Engineer: The target is fumarase D from Enterobacterales, possibly a single domain of it. Its sequence: MKYSDTFMRQHEEMCQVVGNIVFALAEAGHDSHRENIVAVLRNELAEPGKWEPDQVLYLQLAIDLLNARQG

The starting binder is an antibody Fv: VH: EVQLVESGGGLVQPGGSLRLSCVASGFTFSDSDMNWVRQAPGKGLEWLSYISSSGSKIYYADSVKGRFTISRDNAKNSMYLQMNSLRAEDTAVYYCVREALTVESEEDLSKRFSWGQGTLVTVSS VL: DIVMTQSPLSLPVTPGEPASISCRSSQSNVLGMPMQVDWYLQKPGQSPQLLIYLTSYRASGVPDRFSGSGSGTDFTLKISRVEAEDVGVYYCMQSMETLTFGQGTRLEIK

Computed backbone of the complex, before any changes:
């Protein structure tokens, strides 16, 4: 597989964000159901200026991926 | 303003060599991955090679592996393509293509990839 | 390698009429992330110019008659009303791996 550093950076960062969410949910005593992860991602995206523009797009794609089974 | 200027194209005989250069300005060159893409006359776009911003990761298309060598000099804002053992099918316009490593604004999202004007390489006896 | 397949390869269009170009990817995702495509227009004698990035976002200065859509492996570029200045070759591209391009769709005024 021949991934660019651009894609790999974005992918790795996304995985770290979702992984941290899973750990945070577990610490709070919540299940890591897709709905719970999506809810946290949406809250992150609602914070003005927290994420760079390309990060926002990748977080939105992650939400779409996690919701795809429902469509 | 992002600018990429290719040079070094020309007429060369089969089996010969050429070295292409791409000089960059208007952005932090060391923060961008770079690519070479070519287009034979009347044909489509063909990706050739990639080099990461630090130069630590390099990929080649099978059609040029072993004959072409990509390199960069971040102090000179330049990328190079050394082309050896040239064949007639290497005749093409060669483009350098910037791939921005990070995007800091919404306007920059549409500029993640920037293309030079191209330089023509003709391989003919 | 990810293969991008365009259709049609030649597209004669009457001015003022819509046009639609299809791009199919050999993969629906890369490392779990959904496939995204960019669309370029190469006008005669020019280098490629970005029209659409990340499947559906118009690049700066691109008229709103251009739109992109798609998901999974199937992606579409639409031109709602073709104008003479739209003549050229359209390419879809993926950049999640080493760049790969569709074969190109030559749009002509008939």
């Amino acid at each position: 597989m021949k991934y660019s550093d651009t894609f790999m950076r974005q992918h790795e960062e996304m995985c770290q964000v979702v992984g941290n969410i899973v750990f945070a949910l577990a610490e709070a005593g919540h299940d890591s159901h897709r709905e719970n992860i999506v809810a946290v991602l949406r809250n992150e995206l609602a914070e003005p200026g927290k994420w760079e523009p390309d990060q926002v797009l990748y977080l939105q794609l992650a939400i779409d991926l996690l919701n795809a089974r429902q469509g | 303003e992002v600018q990429l200027v290719e040079s070094g194209g020309g007429l060369v005989q089969p089996g010969g060599s050429l070295r292409l250069s791409c000089v960059a300005s208007g952005f932090t060159f060391s923060d961008s991955d770079m690519n070479w893409v070519r287009q034979a006359p009347g044909k489509g776009l063909e990706w050739l090679s990639y080099i990461s911003s630090s130069g630590s990761k390099i990929y080649y298309a099978d059609s040029v592996k072993g004959r072409f060598t990509i390199s960069r000099d971040n102090a000179k804002n330049s990328m190079y393509l050394q082309m050896n053992s040239l064949r007639a099918e290497d005749t093409a316009v060669y483009y350098c293509v910037r791939e921005a490593l990070t995007v800091e604004s919404e306007e920059d999202l549409s500029k993640r990839f920037s293309w030079g004007q191209g330089t023509l390489v003709t391989v003919s006896s | 390698d990810i293969v991008m397949t365009q259709s049609p390869l030649s597209l004669p269009v009457t001015p003022g009429e819509p046009a639609s170009i299809s791009c199919r990817s050999s993969q629906s995702n890369v490392l779990g992330m959904p496939m995204q495509v960019d669309w370029y227009l190469q006008k005669p004698g020019q280098s490629p110019q970005l029209l659409i990035y990340l499947t559906s976002y118009r690049a700066s200065g691109v008229p709103d008659r251009f739109s992109g859509s798609g998901s999974g492996t199937d992606f579409t570029l639409k031109i709602s009303r073709v104008e003479a200045e739209d003549v050229g070759v359209y390419y879809c591209m993926q950049s999640m791996e080493t760049l790969t391009f569709g074969q190109g769709t030559r749009l002509e005024i008939k």

What is the site like?

Analyst: It spans the target's N-terminal tail, the helix that follows, and a helix near the C-terminus. Every structure here is computed, and each verdict on binding rests on a predicted interface score rather than a measurement. The starting Fv has no reliable pose. Binder residues carry H: or L: for the heavy or light chain, and unprefixed residues are the target's. Numbering is sequential along each chain.

Engineer: The first step is H:Glu106Tyr, in CDR-H3. How does it fare?

Analyst: It is superior by the score and becomes the incumbent, the design to beat. A credible pose appears, with the tyrosine lying against target Leu57, Gln60 and Leu61 and hydrogen bonding to Asp64. An aromatic ring with a hydroxyl plausibly suits leucines beside an acid, which could repel glutamate.

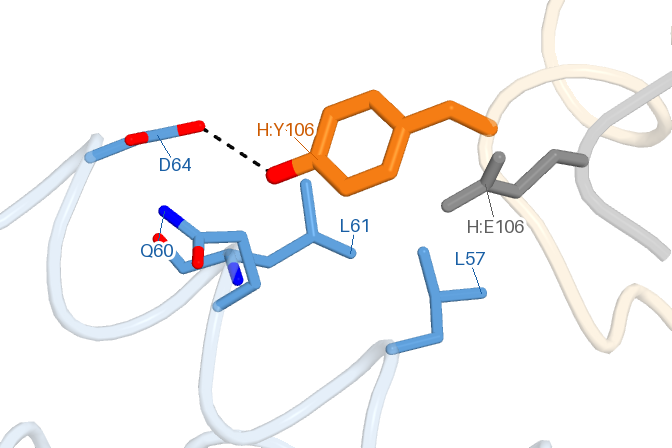
H:Glu106Tyr by target Leu57, Gln60, Leu61 and Asp64, with the old binder laid onto the new pose, the old side chain gray, the new orange and target residues blue. Throughout, dashed lines are the polar contacts of just the one model drawn; the text goes by what most predictions agree on, which may be fewer bonds.

Engineer: What about H:Leu109Tyr, in the same loop?

Analyst: That mutation is inferior by the score and is dropped. Leucine rests on target Leu57 and Leu61, whereas tyrosine meets Asp54. The loop also loses its contacts with Arg9, and H:Glu104 leaves Asp54. Giving up hydrophobic packing probably contributes.

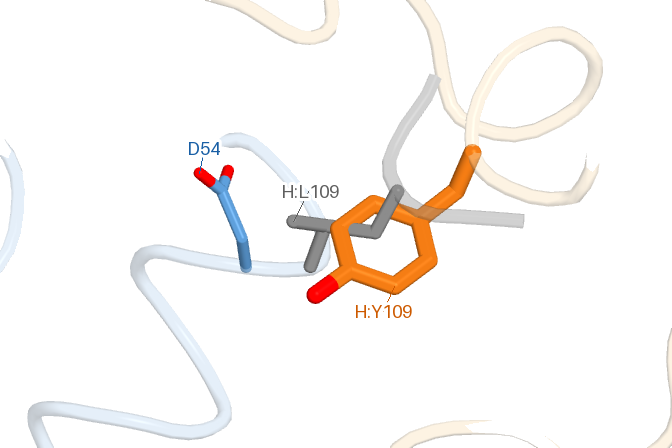
H:Leu109Tyr by target Asp54, with the old binder laid onto the new pose.

Engineer: And L:Tyr57Lys, in CDR-L2?

Analyst: The score is about level, so the incumbent stays. A hydrogen bond to target Asp64 becomes a salt bridge, and L:Leu54 gains packing against Leu61. The cost of desolvating the charges may offset their attraction.

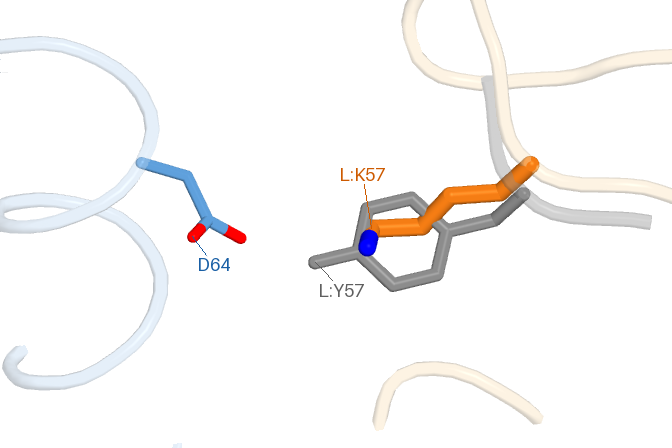
L:Tyr57Lys beside target Asp64.

Engineer: What does H:Ser105Gln do in CDR-H3?

Analyst: By the score it is inferior. Serine grazes target Leu57, while glutamine finds no lasting partner. Neighbouring loop residues lose their contacts with Arg9 and Asp54, suggesting that the longer side chain shifts the loop.

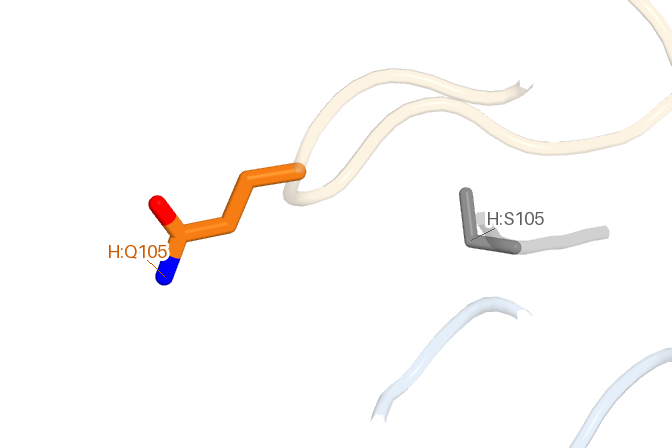
H:Ser105Gln, with the old binder laid onto the new pose and no target residue near enough to draw.

Engineer: How does H:Arg112Thr, further along that loop, compare?

Analyst: It too is inferior by the score. Arginine lies against target Thr6 and hydrogen bonds to Gln10, and threonine seems too short for either. H:Lys111 and H:Leu101 pick up packing there, but contacts with Arg9, Asp54 and Gln60 are lost elsewhere in the loop.

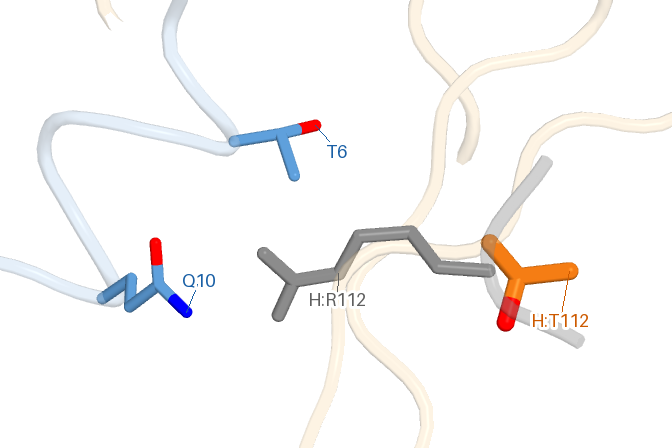
H:Arg112Thr with target Thr6 and Gln10.

Engineer: What happens with H:Tyr106Asp?

Analyst: The variant is far inferior by the score and cannot be placed with confidence. Aspartate has no ring to cover target Leu57 and Leu61, and it would put a negative charge near Asp64, the tyrosine's hydrogen bond partner.

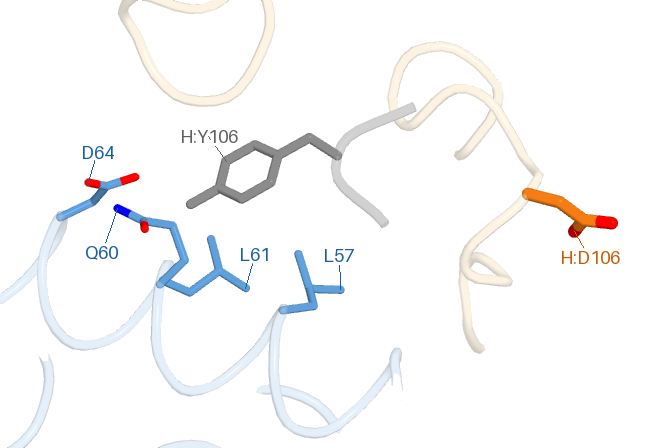
H:Tyr106Asp laid onto the earlier pose, by target Leu57, Gln60, Leu61 and Asp64.

Engineer: And H:Glu99Tyr, at the base of CDR-H3?

Analyst: This step is inferior by the score. Glutamate hydrogen bonds to target Ser4 and sits against Thr6. Tyrosine touches both but loses the bond, and loop contacts with Arg9 and Leu57 go too. This polar spot seems to prefer a carboxylate to a bulky ring.

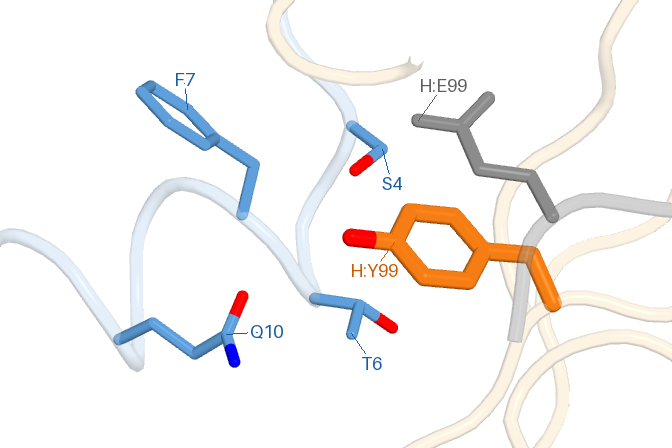
H:Glu99Tyr among target Ser4, Thr6, Phe7 and Gln10.

Engineer: What comes of H:Leu101Ile, two residues on?

Analyst: It roughly ties on the score and is not kept. Leucine packs against target Asp5, Thr6 and Arg9, while isoleucine only brushes Thr6, and H:Thr102 loses its hydrogen bond to Arg9. The contacts do not explain why these losses are tolerated.

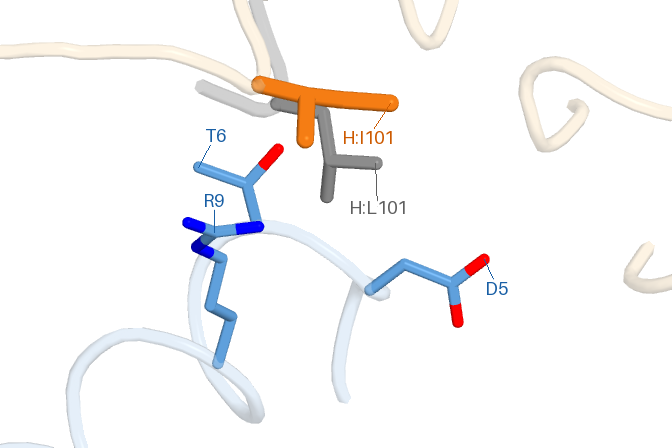
H:Leu101Ile with target Asp5, Thr6 and Arg9.

Engineer: How about H:Tyr106Asn?

Analyst: Asparagine is inferior by the score, leaving no dependable pose. Since it is neutral, avoiding negative charge is evidently not enough. The tyrosine's cover of the target leucines and its reach to Asp64 probably matter as well.

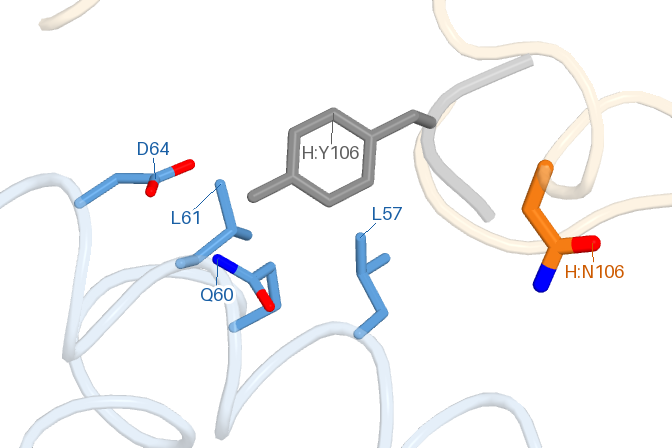
H:Tyr106Asn laid onto the earlier pose, by target Leu57, Gln60, Leu61 and Asp64.

Engineer: In CDR-H1, what does H:Asp33Gly give?

Analyst: It gives a design that is inferior by the score, with an uncertain pose. The aspartate hydrogen bonds to the backbone of target Asp5 and Thr6 and to the Thr6 side chain. Those bonds, which glycine cannot replace, apparently outweigh the nearby like charge of Asp5.

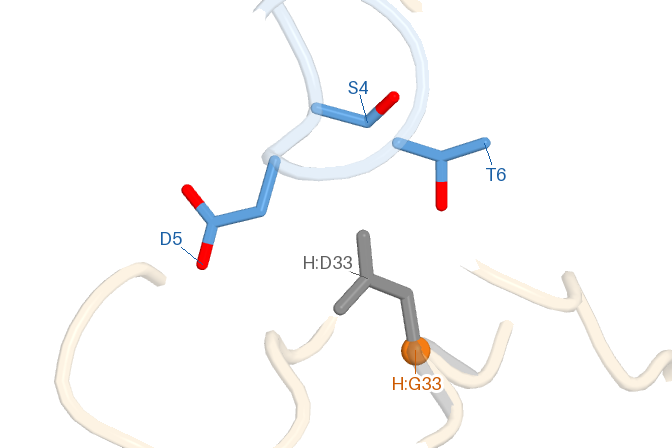
H:Asp33Gly laid onto the earlier pose, by target Ser4, Asp5 and Thr6.

Engineer: The next step combines H:Ala100Ser, H:Glu104Ile and H:Leu109Tyr in CDR-H3 with L:Tyr57Lys. What is the result?

Analyst: The combination is superior by the score, and all four mutations enter the incumbent. H:Tyr109 gives up target Leu57 but keeps Leu61, and it packs against and hydrogen bonds to Gln10. L:Lys57 again trades a hydrogen bond for a salt bridge with Asp64. H:Ser100 only skims Thr6, where alanine makes a backbone hydrogen bond, and H:Ile104 touches Pro53 and Asp54 more lightly than glutamate. H:Thr102 loses its bond to Arg9, and H:Val103 leaves Leu57.

No single mutation can take the credit. H:Leu109Tyr alone is inferior and sits differently, so its fit seems to depend on its companions.

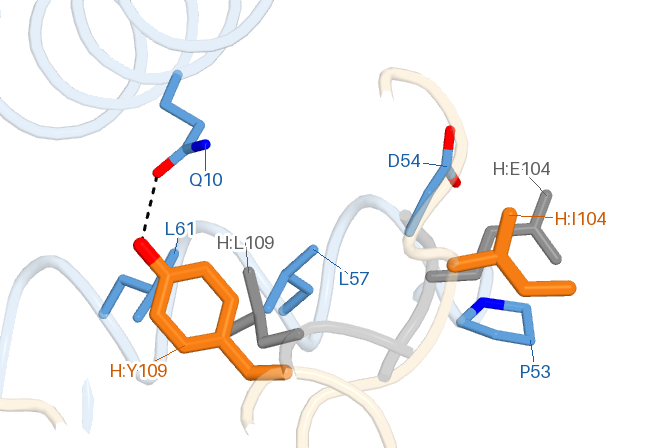
H:Leu109Tyr and H:Glu104Ile with target Gln10, Pro53, Asp54, Leu57 and Leu61.

Engineer: What of H:Lys57Thr in CDR-H2, together with H:Glu99Gln, H:Ile104Ser and H:Tyr106Glu?

Analyst: By the score this set is far inferior, and no trustworthy pose remains. In the incumbent, H:Lys57 bonds to the backbone of target Tyr3 and pairs with Asp5, H:Glu99 holds Ser4 and Thr6, and H:Ile104 grazes Pro53 and Asp54. Removing H:Tyr106 from the leucine patch is a likely culprit, given the earlier steps, but is not isolated here.

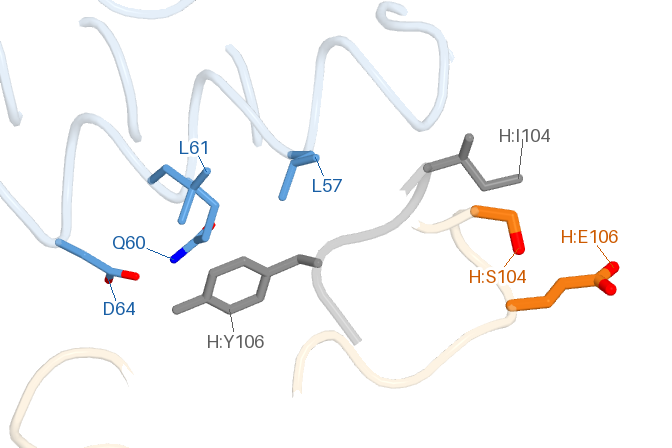
H:Tyr106Glu and H:Ile104Ser laid onto the earlier pose, by target Leu57, Gln60, Leu61 and Asp64.

Engineer: And H:Ser56Asp, in CDR-H2?

Analyst: The score is essentially unchanged, and serine stays. It has no stable target contact, while aspartate comes near the like charge of Asp5. Water may screen that repulsion.

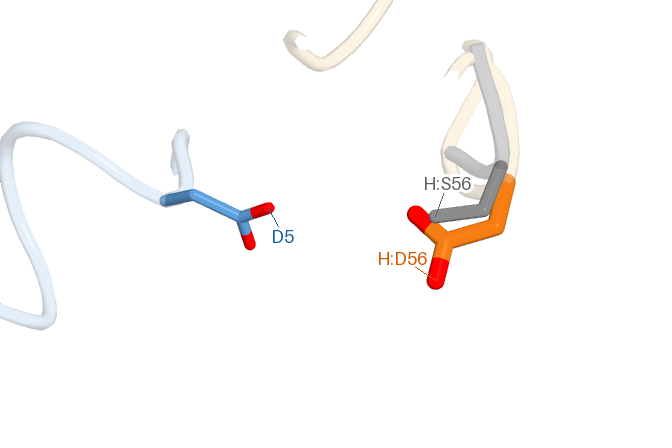
H:Ser56Asp near target Asp5.

Engineer: How does H:Ser110Gly, in CDR-H3, turn out?

Analyst: Glycine is superior by the score and joins the incumbent. Neither residue steadily touches the target, though H:Tyr59 gains packing against Tyr3. Glycine's backbone freedom may help the loop settle, but the contacts give no direct explanation.

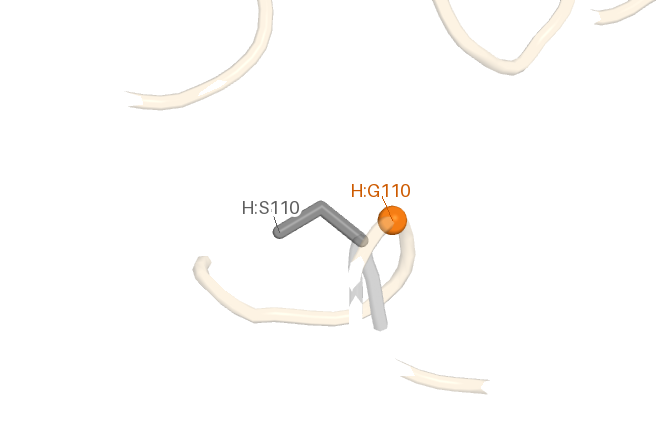
H:Ser110Gly, with no target residue near enough to draw.

Engineer: What about H:Tyr50Leu, H:Ser52Arg, H:Lys57Arg and H:Tyr59Ile, all in CDR-H2?

Analyst: Together they are inferior by the score. H:Arg52 forms a salt bridge with target Asp5, which serine hardly reaches. However, H:Leu50 loses the tyrosine's packing against Ser4 and its bond to the Asp5 backbone. H:Arg57 gives up Tyr3 and Asp5 to brush Met1, and H:Ile59 only grazes Met1 and Lys2, where tyrosine holds Lys2 and Tyr3. H:Asp33 also trades its hydrogen bonds for packing. Lost bonds to the target backbone probably outweigh new ones from CDR-H3 to Thr6 and Arg9, though the blame cannot be divided.

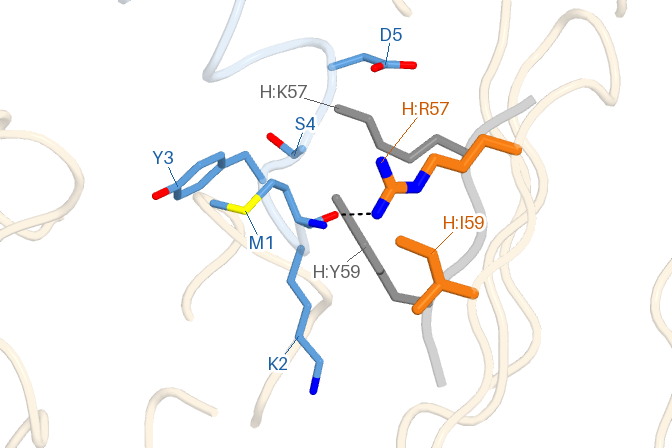
H:Tyr59Ile and H:Lys57Arg along target Met1 through Asp5.

Engineer: And L:Leu99Ile, in CDR-L3?

Analyst: That one is inferior by the score. Neither side chain keeps contact with the target, and the only gain is H:Ile104 settling against Pro53, so the contacts leave the result unexplained.

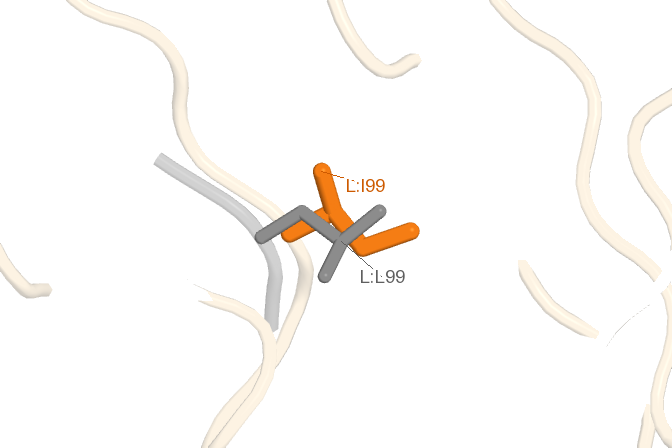
L:Leu99Ile, with no target residue close enough to show.

Engineer: What does L:Leu54Phe do in CDR-L2?

Analyst: It scores on a par with the incumbent and is not adopted. Leucine lightly touches target Leu61 and Asp64, while phenylalanine presses against both and Leu65. More contact need not mean stronger predicted binding.

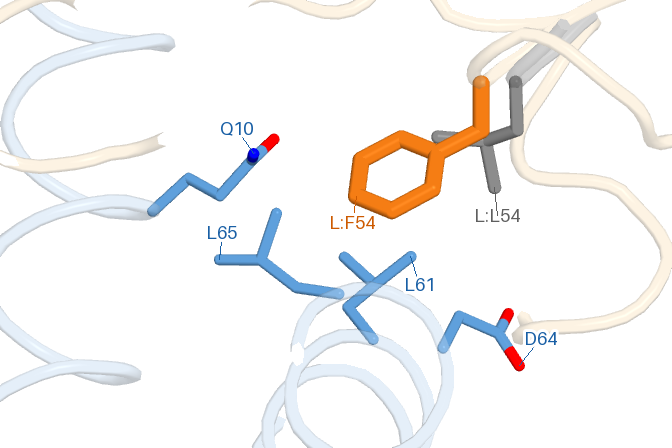
L:Leu54Phe with target Gln10, Leu61, Asp64 and Leu65.

Engineer: How does H:Leu101Ile fare on the present incumbent?

Analyst: Here it is far inferior by the score. Leucine now lies against target Thr6 and Gln10, whereas isoleucine merely skims Thr6 and Arg9. H:Glu99 loses its backbone bond to Thr6, H:Tyr59 its packing against Tyr3, and H:Tyr106 its packing against Asp64, despite loop gains at Pro53 and Leu57. The remodelled loop may be less tolerant of a side chain that branches next to the backbone.

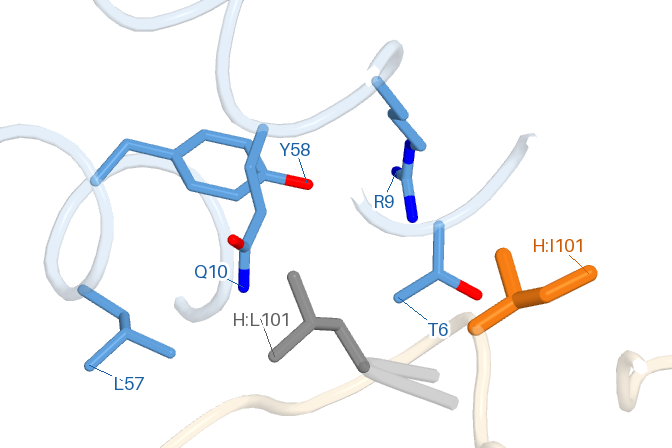
H:Leu101Ile with target Thr6, Arg9, Gln10, Leu57 and Tyr58.

Engineer: Which design is best overall?

Analyst: The one carrying H:Ala100Ser, H:Glu104Ile, H:Glu106Tyr, H:Leu109Tyr, H:Ser110Gly and L:Tyr57Lys. It is far superior to the start by the score, and its interface is predicted with moderate confidence. Its sequence: VH: EVQLVESGGGLVQPGGSLRLSCVASGFTFSDSDMNWVRQAPGKGLEWLSYISSSGSKIYYADSVKGRFTISRDNAKNSMYLQMNSLRAEDTAVYYCVRESLTVISYEDYGKRFSWGQGTLVTVSS VL: DIVMTQSPLSLPVTPGEPASISCRSSQSNVLGMPMQVDWYLQKPGQSPQLLIYLTSKRASGVPDRFSGSGSGTDFTLKISRVEAEDVGVYYCMQSMETLTFGQGTRLEIK

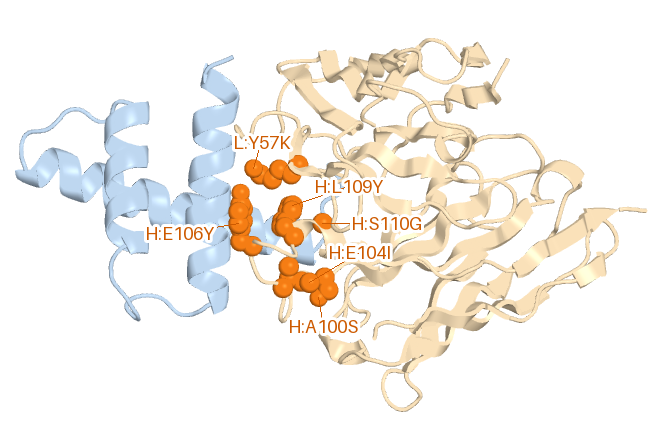
The final complex, with the target pale blue, the binder pale orange and side chains that differ from the start as orange spheres.

Engineer: So what does this target want from a binder?

Analyst: On the target's C-terminal helix, the predictions favor tyrosine at H:106, covering Leu57 and Leu61 and bonding to Asp64. Around it they favor H:Leu101 against Thr6 and Gln10, glycine at H:110, and, within the combined step, H:Tyr109 at Gln10 and L:Lys57 at Asp64.

Along the target's N-terminal stretch, they favor hydrogen bonding groups, many aimed at its backbone: H:Asp33, H:Tyr50, H:Lys57, H:Tyr59 and H:Glu99. In the model, hydrophobic L:Val30, L:Leu31, L:Met33 and L:Met96 cover the face around Tyr3, Phe7 and His11, though no step tests them.

The predictions argue against acidic or small polar residues at H:106, added bulk at H:99 or H:105, isoleucine at H:101 in the final loop, and sacrificing bonds to the target backbone for a salt bridge. They also favor judging a mutation afresh once its neighbours change.